Scientist: The site on integration host factor subunit alpha mixes greasy helical side chains, charged groups and a strand with backbone hydrogen bonds to satisfy. How does one nanobody accommodate all three?
The target: MSEKTLTRMDLSEAVFREVGLSRNESAQLVETVLQHMSDALVRGETVKISSFGTFSVRDKTSRMGRNPKTGEEVPISPRRVLSFRPSHLMKDRVAERNAK
The starting nanobody: QVQLVESGGGVVQPGRSLRLSCAASGSVSIILMMGWYRQAPGKQRELVASILPRDGGTNYADSVKGRFTISRDNSKNTMYLQMNSLKPEDTAVYYCYAIALRSGSTLDIELSKYWGQGTQVTVSS

Predicted structure:
Amino acid sequence: MSEKTLTRMDLSEAVFREVGLSRNESAQLVETVLQHMSDALVRGETVKISSFGTFSVRDKTSRMGRNPKTGEEVPISPRRVLSFRPSHLMKDRVAERNAK
Amino acid sequence: QVQLVESGGGVVQPGRSLRLSCAASGSVSIILMMGWYRQAPGKQRELVASILPRDGGTNYADSVKGRFTISRDNSKNTMYLQMNSLKPEDTAVYYCYAIALRSGSTLDIELSKYWGQGTQVTVSS
């Protein structure tokens, strides 16, 4: 039995089955939800999904590193880091191997 | 919460046109999808057309492609269905629907589906 990876298509099928939209509508709904989440994160806003978790963006400040060949100090550029913090409910569910 | 009000239905002869509108109002919400379903007597409710306010993406039932056009006015959360070349088989109650974020927060992803009360379209000679 092979391991499976949940995909966007699997989410669209679930919407089709559970929500009563057409297949095209279901695929478009999944896409537009992801686009709204992406746009918010690009703006630096958080995305909260109740009982699932929170996506956030943090800025890393610049700092000095060292070139290991020359010993010369070089700057490490600032960057933005996306992180995900699972909800307590999600953490509990993942920790249970025989969850029912 | 979102309230949907349809208008523009009526009785028309075959070959004529009607324009339906659906205005969304209520608490501040992001509307992810809007559209029209219709239900003829003795039949199940079926998709007519839908539109994604953000992407402009549309869906049409095969039976209305080329005759019906869905569009929207983003500034007023209003969508329109232009129905051209109407046929007797288009006779039905037309329901506006929307899928929106349940809360007023754009950052809290909980969705709700809303329906209007329906507007009658009758196409008869």
């Amino acid at each position: 039995m092979s391991e499976k990876t949940l995909t966007r298509m699997d989410l669209s099928e679930a919407v089709f089955r559970e929500v009563g939209l057409s297949r095209n509508e279901s695929a478009q709904l999944v896409e537009t939800v992801l686009q709204h989440m992406s746009d918010a994160l690009v703006r630096g806003e958080t995305v909260k999904i109740s009982s699932f978790g929170t996506f956030s963006v943090r800025d890393k400040t610049s700092r000095m590193g060292r070139n290991p060949k020359t010993g010369e100090e070089v700057p490490i550029s600032p960057r933005r880091v996306l992180s995900f913090r699972p909800s307590h409910l999600m953490k509990d569910r993942v920790a249970e191997r025989n969850a029912k | 919460q979102v309230q949907l009000v349809e208008s523009g239905g009526g009785v028309v002869q075959p070959g004529r046109s009607l324009r339906l509108s659906c205005a969304a109002s209520g608490s501040v919400s992001i509307i992810l999808m809007m559209g029209w379903y219709r239900q003829a007597p003795g039949k199940q409710r079926e998709l007519v057309a839908s539109i994604l306010p953000r992407d402009g993406g549309t869906n049409y039932a095969d039976s209305v492609k080329g005759r019906f056009t869905i569009s929207r006015d983003n500034s007023k959360n209003t969508m329109y269905l232009q129905m051209n070349s109407l046929k007797p088989e288009d006779t039905a109650v037309y329901y506006c629907y929307a899928i929106a974020l349940r809360s007023g927060s754009t950052l809290d992803i909980e969705l709700s589906k809303y329906w209007g009360q329906g507007t009658q379209v009758t196409v008869s000679s």

Colleague: We can compare swaps in the binder against the incumbent, the best design so far. All structures and binding effects here are predictions, not laboratory observations. Numbering runs sequentially along each chain, without an antibody scheme.

Scientist: What about histidine in place of Gly57, lysine in place of Tyr97 and glutamine in place of Asp108?

Colleague: That step underperforms badly in silico, with no reliable pose. Tyr97, in CDR3, lies against target Leu21 and hydrogen-bonds to Glu25, while the other two only graze the target. Losing the ring may matter, but three swaps share the blame.

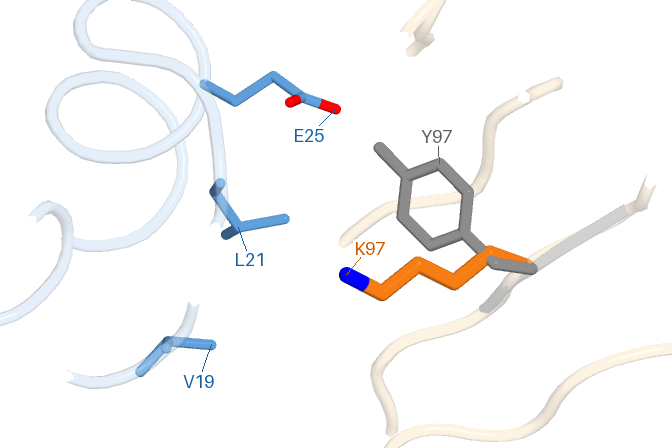
Lysine in place of Tyr97, overlaid on the earlier pose near target Val19, Leu21 and Glu25, with old side chain gray, new orange and target blue. Each close-up shows one of several predicted models, with close polar atoms joined by dashes; the text goes by what most predictions agree on, which may be fewer bonds.

Scientist: And just leucine in place of Gly57, in CDR2?

Colleague: It is a poorer predicted binder. Leucine packs against target Gln28, which glycine only brushes, but binder Met33 and Ser50 lose their packing on target Glu25, and Met33 also leaves Leu29. The bulk probably displaces its neighbours.

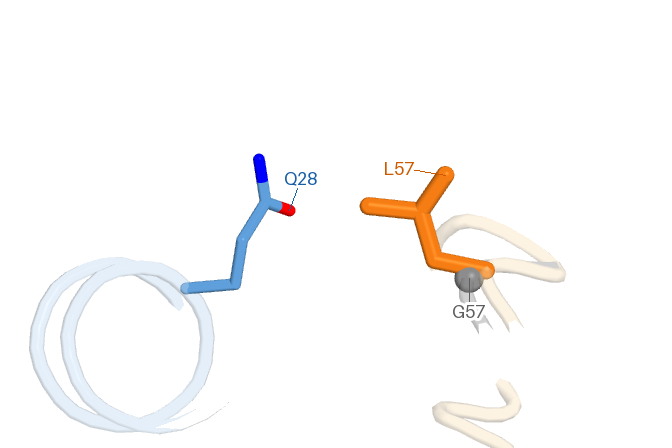
Leucine in place of Gly57, beside target Gln28.

Scientist: Tyrosine in place of Leu32, with lysine in place of Tyr97?

Colleague: The pair is predicted to impair binding severely, and its placement is uncertain. Leu32, in CDR1, nestles against target Leu29, Thr32 and His36. Tyrosine may fit poorly there, though Lys97 confounds the comparison.

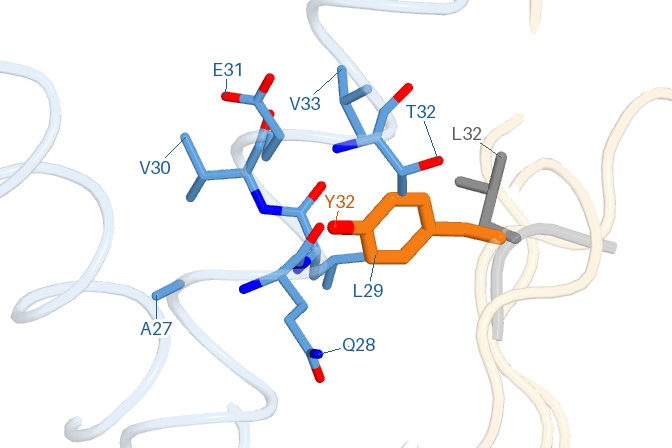
Tyrosine in place of Leu32, overlaid on the earlier pose near target Leu29, Thr32 and Val33.

Scientist: Methionine in place of Leu32, with proline in place of Ser50?

Colleague: This underperforms heavily in silico, without a dependable pose. Methionine stays hydrophobic, but proline removes the hydroxyl that binder Ser50 offers target Glu25 and could distort the backbone. Either swap might be responsible.

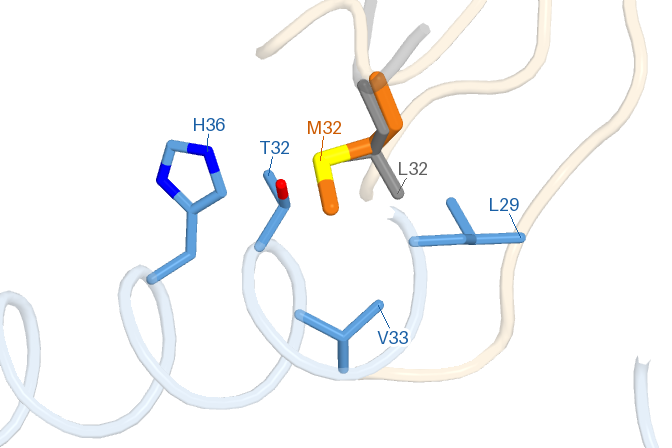
Methionine in place of Leu32, near target Leu29, Thr32, Val33 and His36.

Scientist: Within CDR1, arginine in place of Ile30 and leucine in place of Met33?

Colleague: The result is a much poorer predicted binder that cannot be placed confidently. Ile30 rests on target His36, and Met33 on Glu25 and Leu29. Added charge or altered branching could spoil that fit.

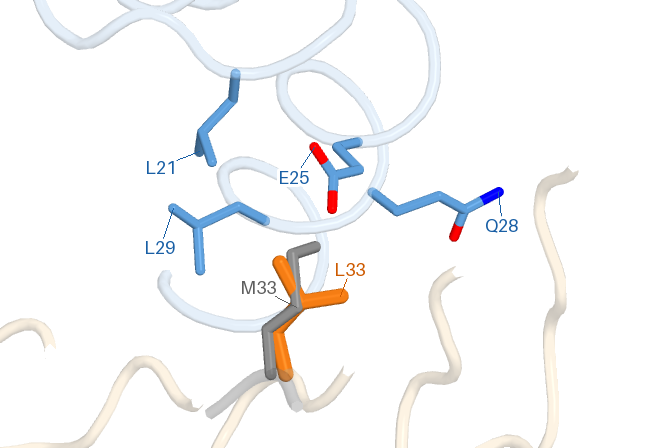
Leucine in place of Met33, near target Leu21, Glu25, Gln28 and Leu29.

Scientist: Valine in place of Leu52, asparagine in place of Ser105 and phenylalanine in place of Lys113?

Colleague: This outperforms the start in silico and becomes the incumbent. Valine keeps leucine's packing on target Gln28 and Thr32, and asparagine begins brushing Glu45 and Thr46. Phenylalanine trades lysine's hydrogen bond to the target Val19 backbone for light contact with Val19 and Leu21. A ring plausibly suits that greasy patch, but no swap earns individual credit.

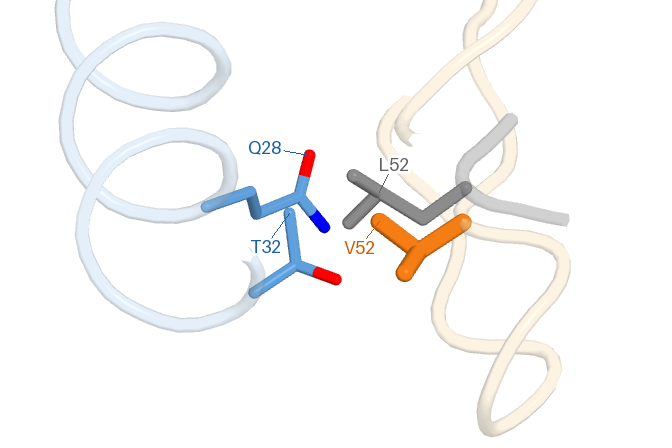
Valine in place of Leu52, beside target Gln28 and Thr32.

Scientist: Leucine in place of Met33, with proline in place of Tyr97?

Colleague: Predicted binding is greatly impaired, and no trustworthy pose emerges. Both original residues touch target Glu25, and proline cannot supply tyrosine's hydrogen bond, so this step may undermine that contact twice.

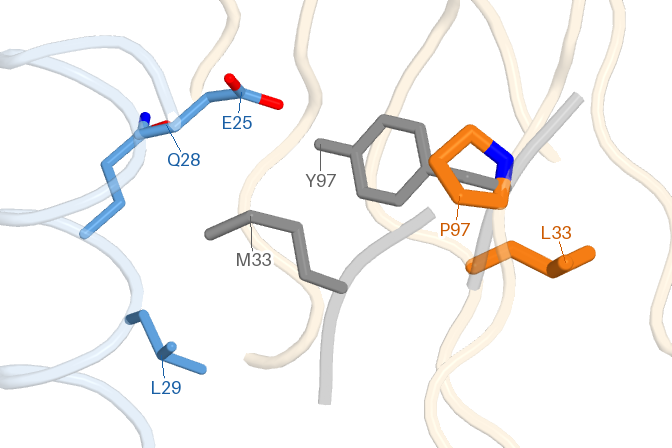
Leucine in place of Met33 and proline in place of Tyr97, overlaid on the earlier pose near target Glu25, Gln28 and Leu29.

Scientist: In CDR2, serine in place of Thr58 and alanine in place of Asn59?

Colleague: That makes a poorer predicted binder. Serine skims target Gln28 as threonine does, while alanine exchanges asparagine's packing on Asn24 for glancing contacts with Asn24 and Gln28. Shorter side chains probably cover this edge less well.

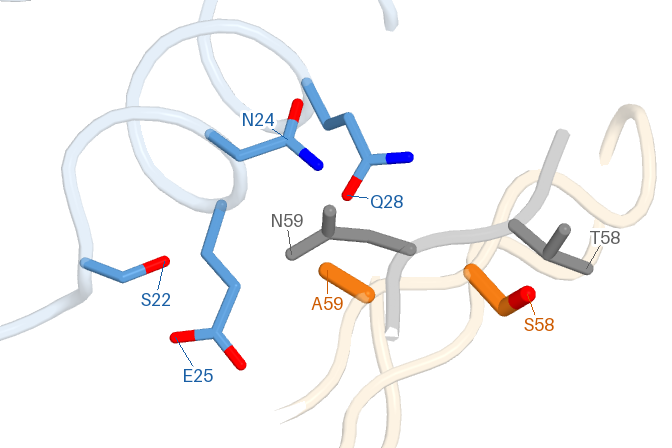
Serine in place of Thr58 and alanine in place of Asn59, near target Asn24 and Gln28.

Scientist: Leucine in place of Ser50, glutamine in place of Asn105 and tyrosine in place of Leu107?

Colleague: Together they underperform sharply in silico, leaving the pose unresolved. Binder Ser50 touches target Glu25, and Asn105 is peripheral. Leu107 tucks against target His36, Met37, Ala40 and Val47 while its backbone pairs with Thr46 and Lys48. Tyrosine might overcrowd that niche, though it isn't tested alone.

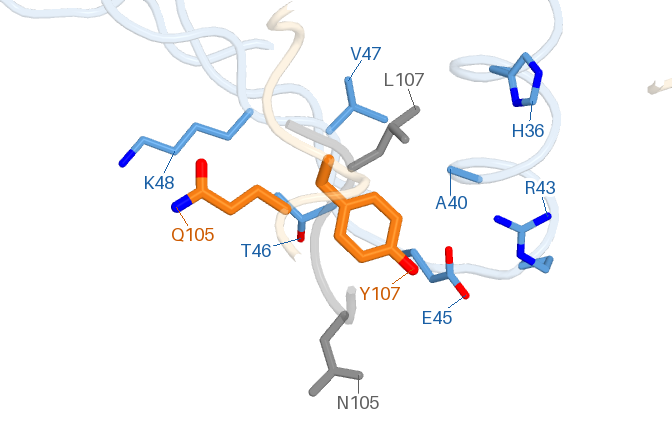
Glutamine in place of Asn105 and tyrosine in place of Leu107, near target His36, Ala40 and Glu45 through Lys48.

Scientist: Threonine in place of Leu32, with tyrosine in place of Gly104?

Colleague: These are predicted to impair binding markedly, with no convincing pose. Threonine offers the target helix less hydrophobic surface. Gly104 merely skirts target Glu45, but CDR3 may need its flexibility.

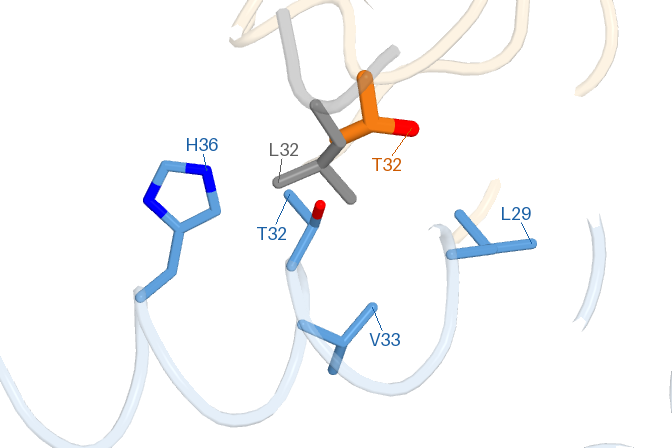
Threonine in place of Leu32, near target Leu29, Thr32, Val33 and His36.

Scientist: Arginine in place of both Asn59 and Tyr97?

Colleague: It underperforms the incumbent in silico. Yet Arg59 adds target Gln28 to the Asn24 contact, and Arg97 turns the Glu25 hydrogen bond into a salt bridge. The contacts don't explain the loss, although stripping water from charges can be costly.

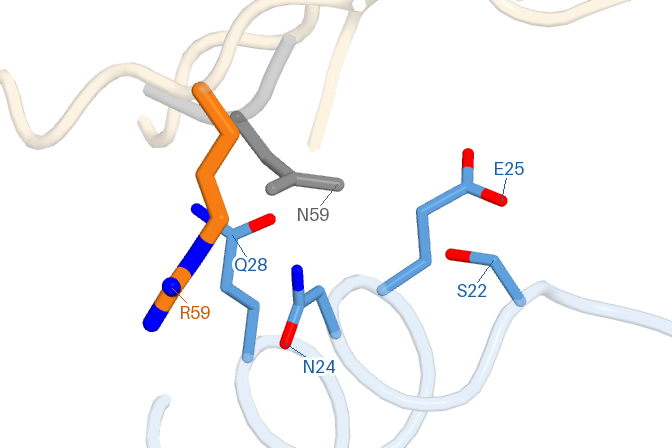
Arginine in place of Asn59, near target Ser22, Asn24, Glu25 and Gln28.

Scientist: Phenylalanine in place of Ser50, with arginine in place of Asp108?

Colleague: This is a better predicted binder, so both swaps carry forward. Serine packs only on target Glu25, whereas the ring spans Asn24, Glu25 and Gln28, and binder Ile109 gains target Val33. Arg108 puts a like charge near target Lys48, which aspartate only grazes. Broader packing may outweigh that repulsion, but the swaps aren't separated.

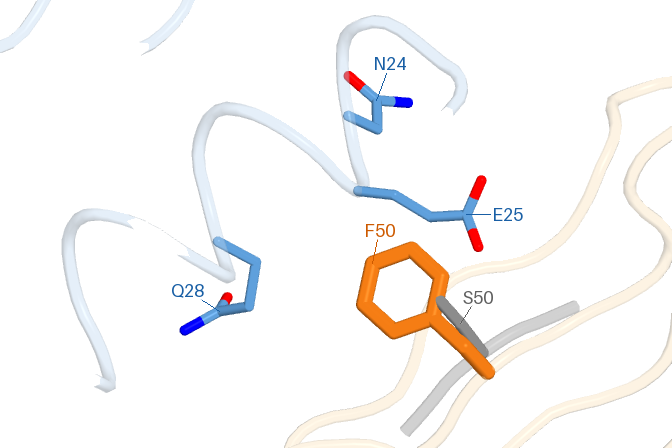
Phenylalanine in place of Ser50, beside target Asn24, Glu25 and Gln28.

Scientist: Serine in place of Asn59, histidine in place of Tyr97 and tyrosine in place of Leu111?

Colleague: The trio underperforms drastically in silico and has no credible pose. Asn59 and Tyr97 hydrogen-bond to target Asn24 and Glu25 respectively, and Leu111 meets Leu29. Shorter replacements might miss those bonds, or tyrosine might crowd the helix.

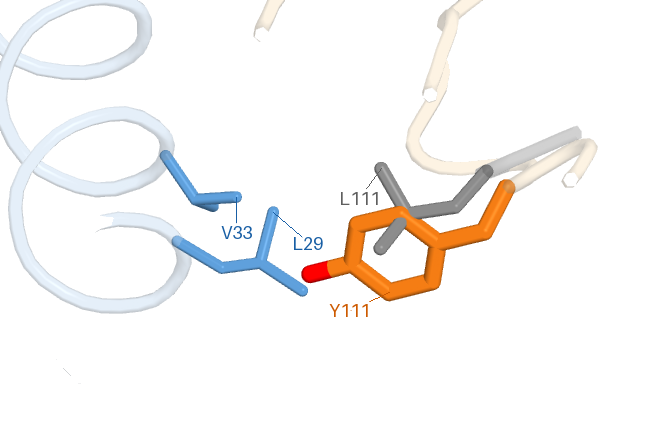
Tyrosine in place of Leu111, near target Leu29 and Val33.

Scientist: Aspartate in place of Ile109, in CDR3?

Colleague: That alone is predicted to impair binding severely. Isoleucine sits among target Val33, Met37, Val47 and Ile49, its backbone bonded to Lys48. Aspartate holds no lasting contact, and binder Thr106 and Leu107 lose packing too. This hydrophobic pocket apparently rejects a charge, loosening the surrounding loop.

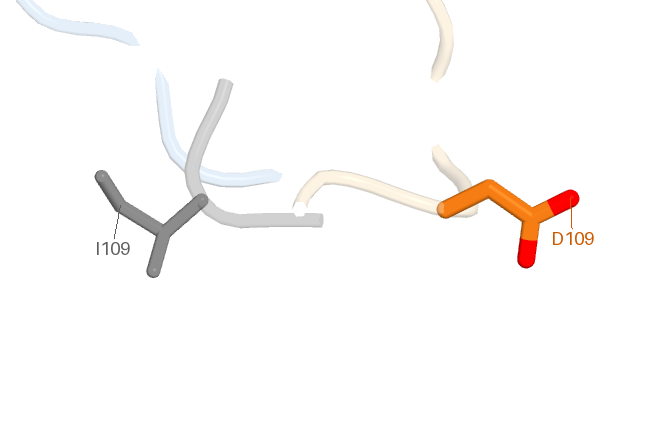
Aspartate in place of Ile109, with the earlier binder overlaid on the new pose.

Scientist: Aspartate in place of Leu32, histidine in place of Tyr97 and tyrosine in place of Phe113?

Colleague: It is a far poorer predicted binder. Asp32 keeps target Thr32 and His36, adding a hydrogen bond to the latter, Tyr113 retains Val19 and Leu21, and binder Leu101 gains packing. But His97 loses the bond to target Glu25, Met33 leaves that residue, and binder Arg54 releases target Gln35 and His36. Those losses seem to dominate.

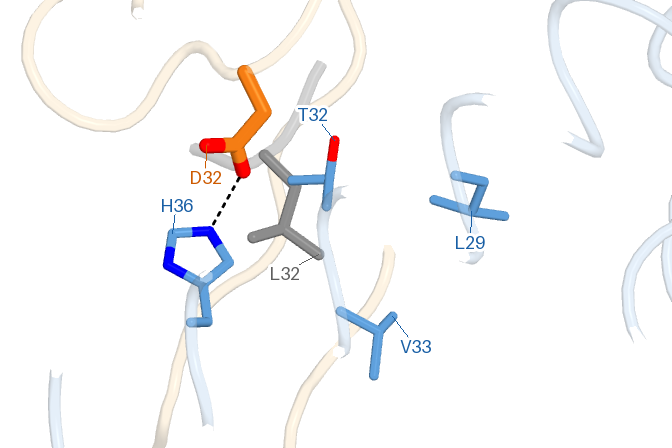
Aspartate in place of Leu32, near target Leu29, Thr32, Val33 and His36.

Scientist: Proline in place of Thr106, in CDR3?

Colleague: That is predicted to improve binding and gives a new incumbent. Proline keeps the packing on target Thr46, while binder Asn105 gains packing on Glu45 and a hydrogen bond to the Thr46 backbone. Binder Asn59 loses its hydrogen bond, and Leu107 and Ile109 shed some packing. Proline may stiffen the loop into a shape that suits the target strand.

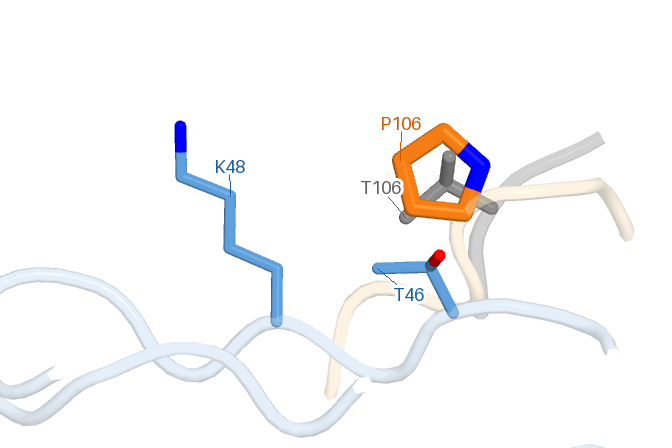
Proline in place of Thr106, near target Thr46 and Lys48.

Scientist: Glutamate in place of both Leu107 and Arg108?

Colleague: This underperforms by a wide margin in silico. Glu107 just brushes target Lys48, losing leucine's packing on His36 and Ala40 and its backbone pairing. Glu108 removes the like charge but merely rests on target Ser50. Binder Asn105 and Leu32 also lose contacts. Charging the hydrophobic position 107 is the likelier cause.

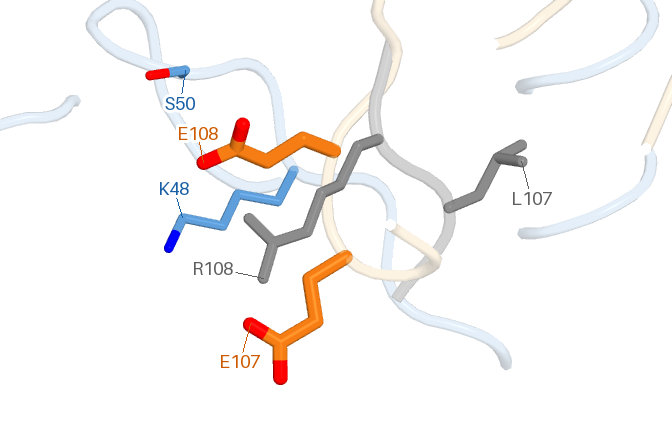
Glutamate in place of Leu107 and Arg108, near target Lys48 and Ser50, with the earlier binder overlaid on the new pose.

Scientist: Which design comes out on top?

Colleague: The one carrying Phe50, Val52, Asn105, Pro106, Arg108 and Phe113. It far outperforms the start in silico, with a confidently modelled interface.
Its sequence: QVQLVESGGGVVQPGRSLRLSCAASGSVSIILMMGWYRQAPGKQRELVAFIVPRDGGTNYADSVKGRFTISRDNSKNTMYLQMNSLKPEDTAVYYCYAIALRSGNPLRIELSFYWGQGTQVTVSS

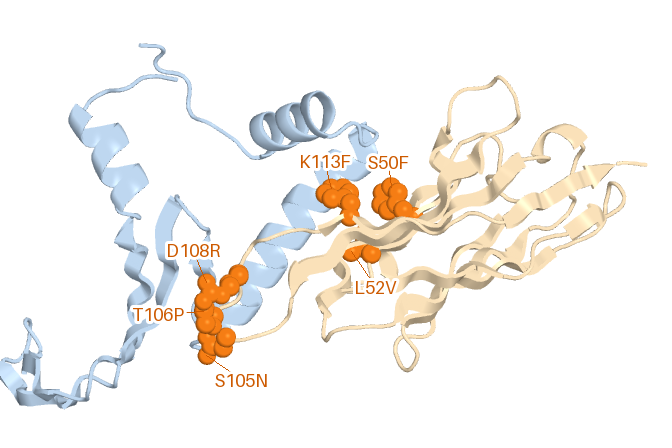
The final complex, target pale blue and binder pale orange, with changed side chains as orange spheres.

Scientist: So what does this target want?

Colleague: The predictions favor hydrophobic side chains at binder positions 107 and 109, their backbone paired with target Thr46 and Lys48, and proline just before them. Along the helix, they favor leucine at binder 32 and methionine at 33 covering target Leu29, and tyrosine at 97 bonding to Glu25. Rings at binder 50 and 113 also fit, although these preferences all come from combined swaps. Binder Tyr37 and Arg54 hold polar contacts with target Glu25 and Asp39 respectively, but remain untested.

The predictions argue against charge at binder 109 and probably 107, leucine's bulk at 57, and pursuing a new salt bridge or hydrogen bond at the expense of the existing fit.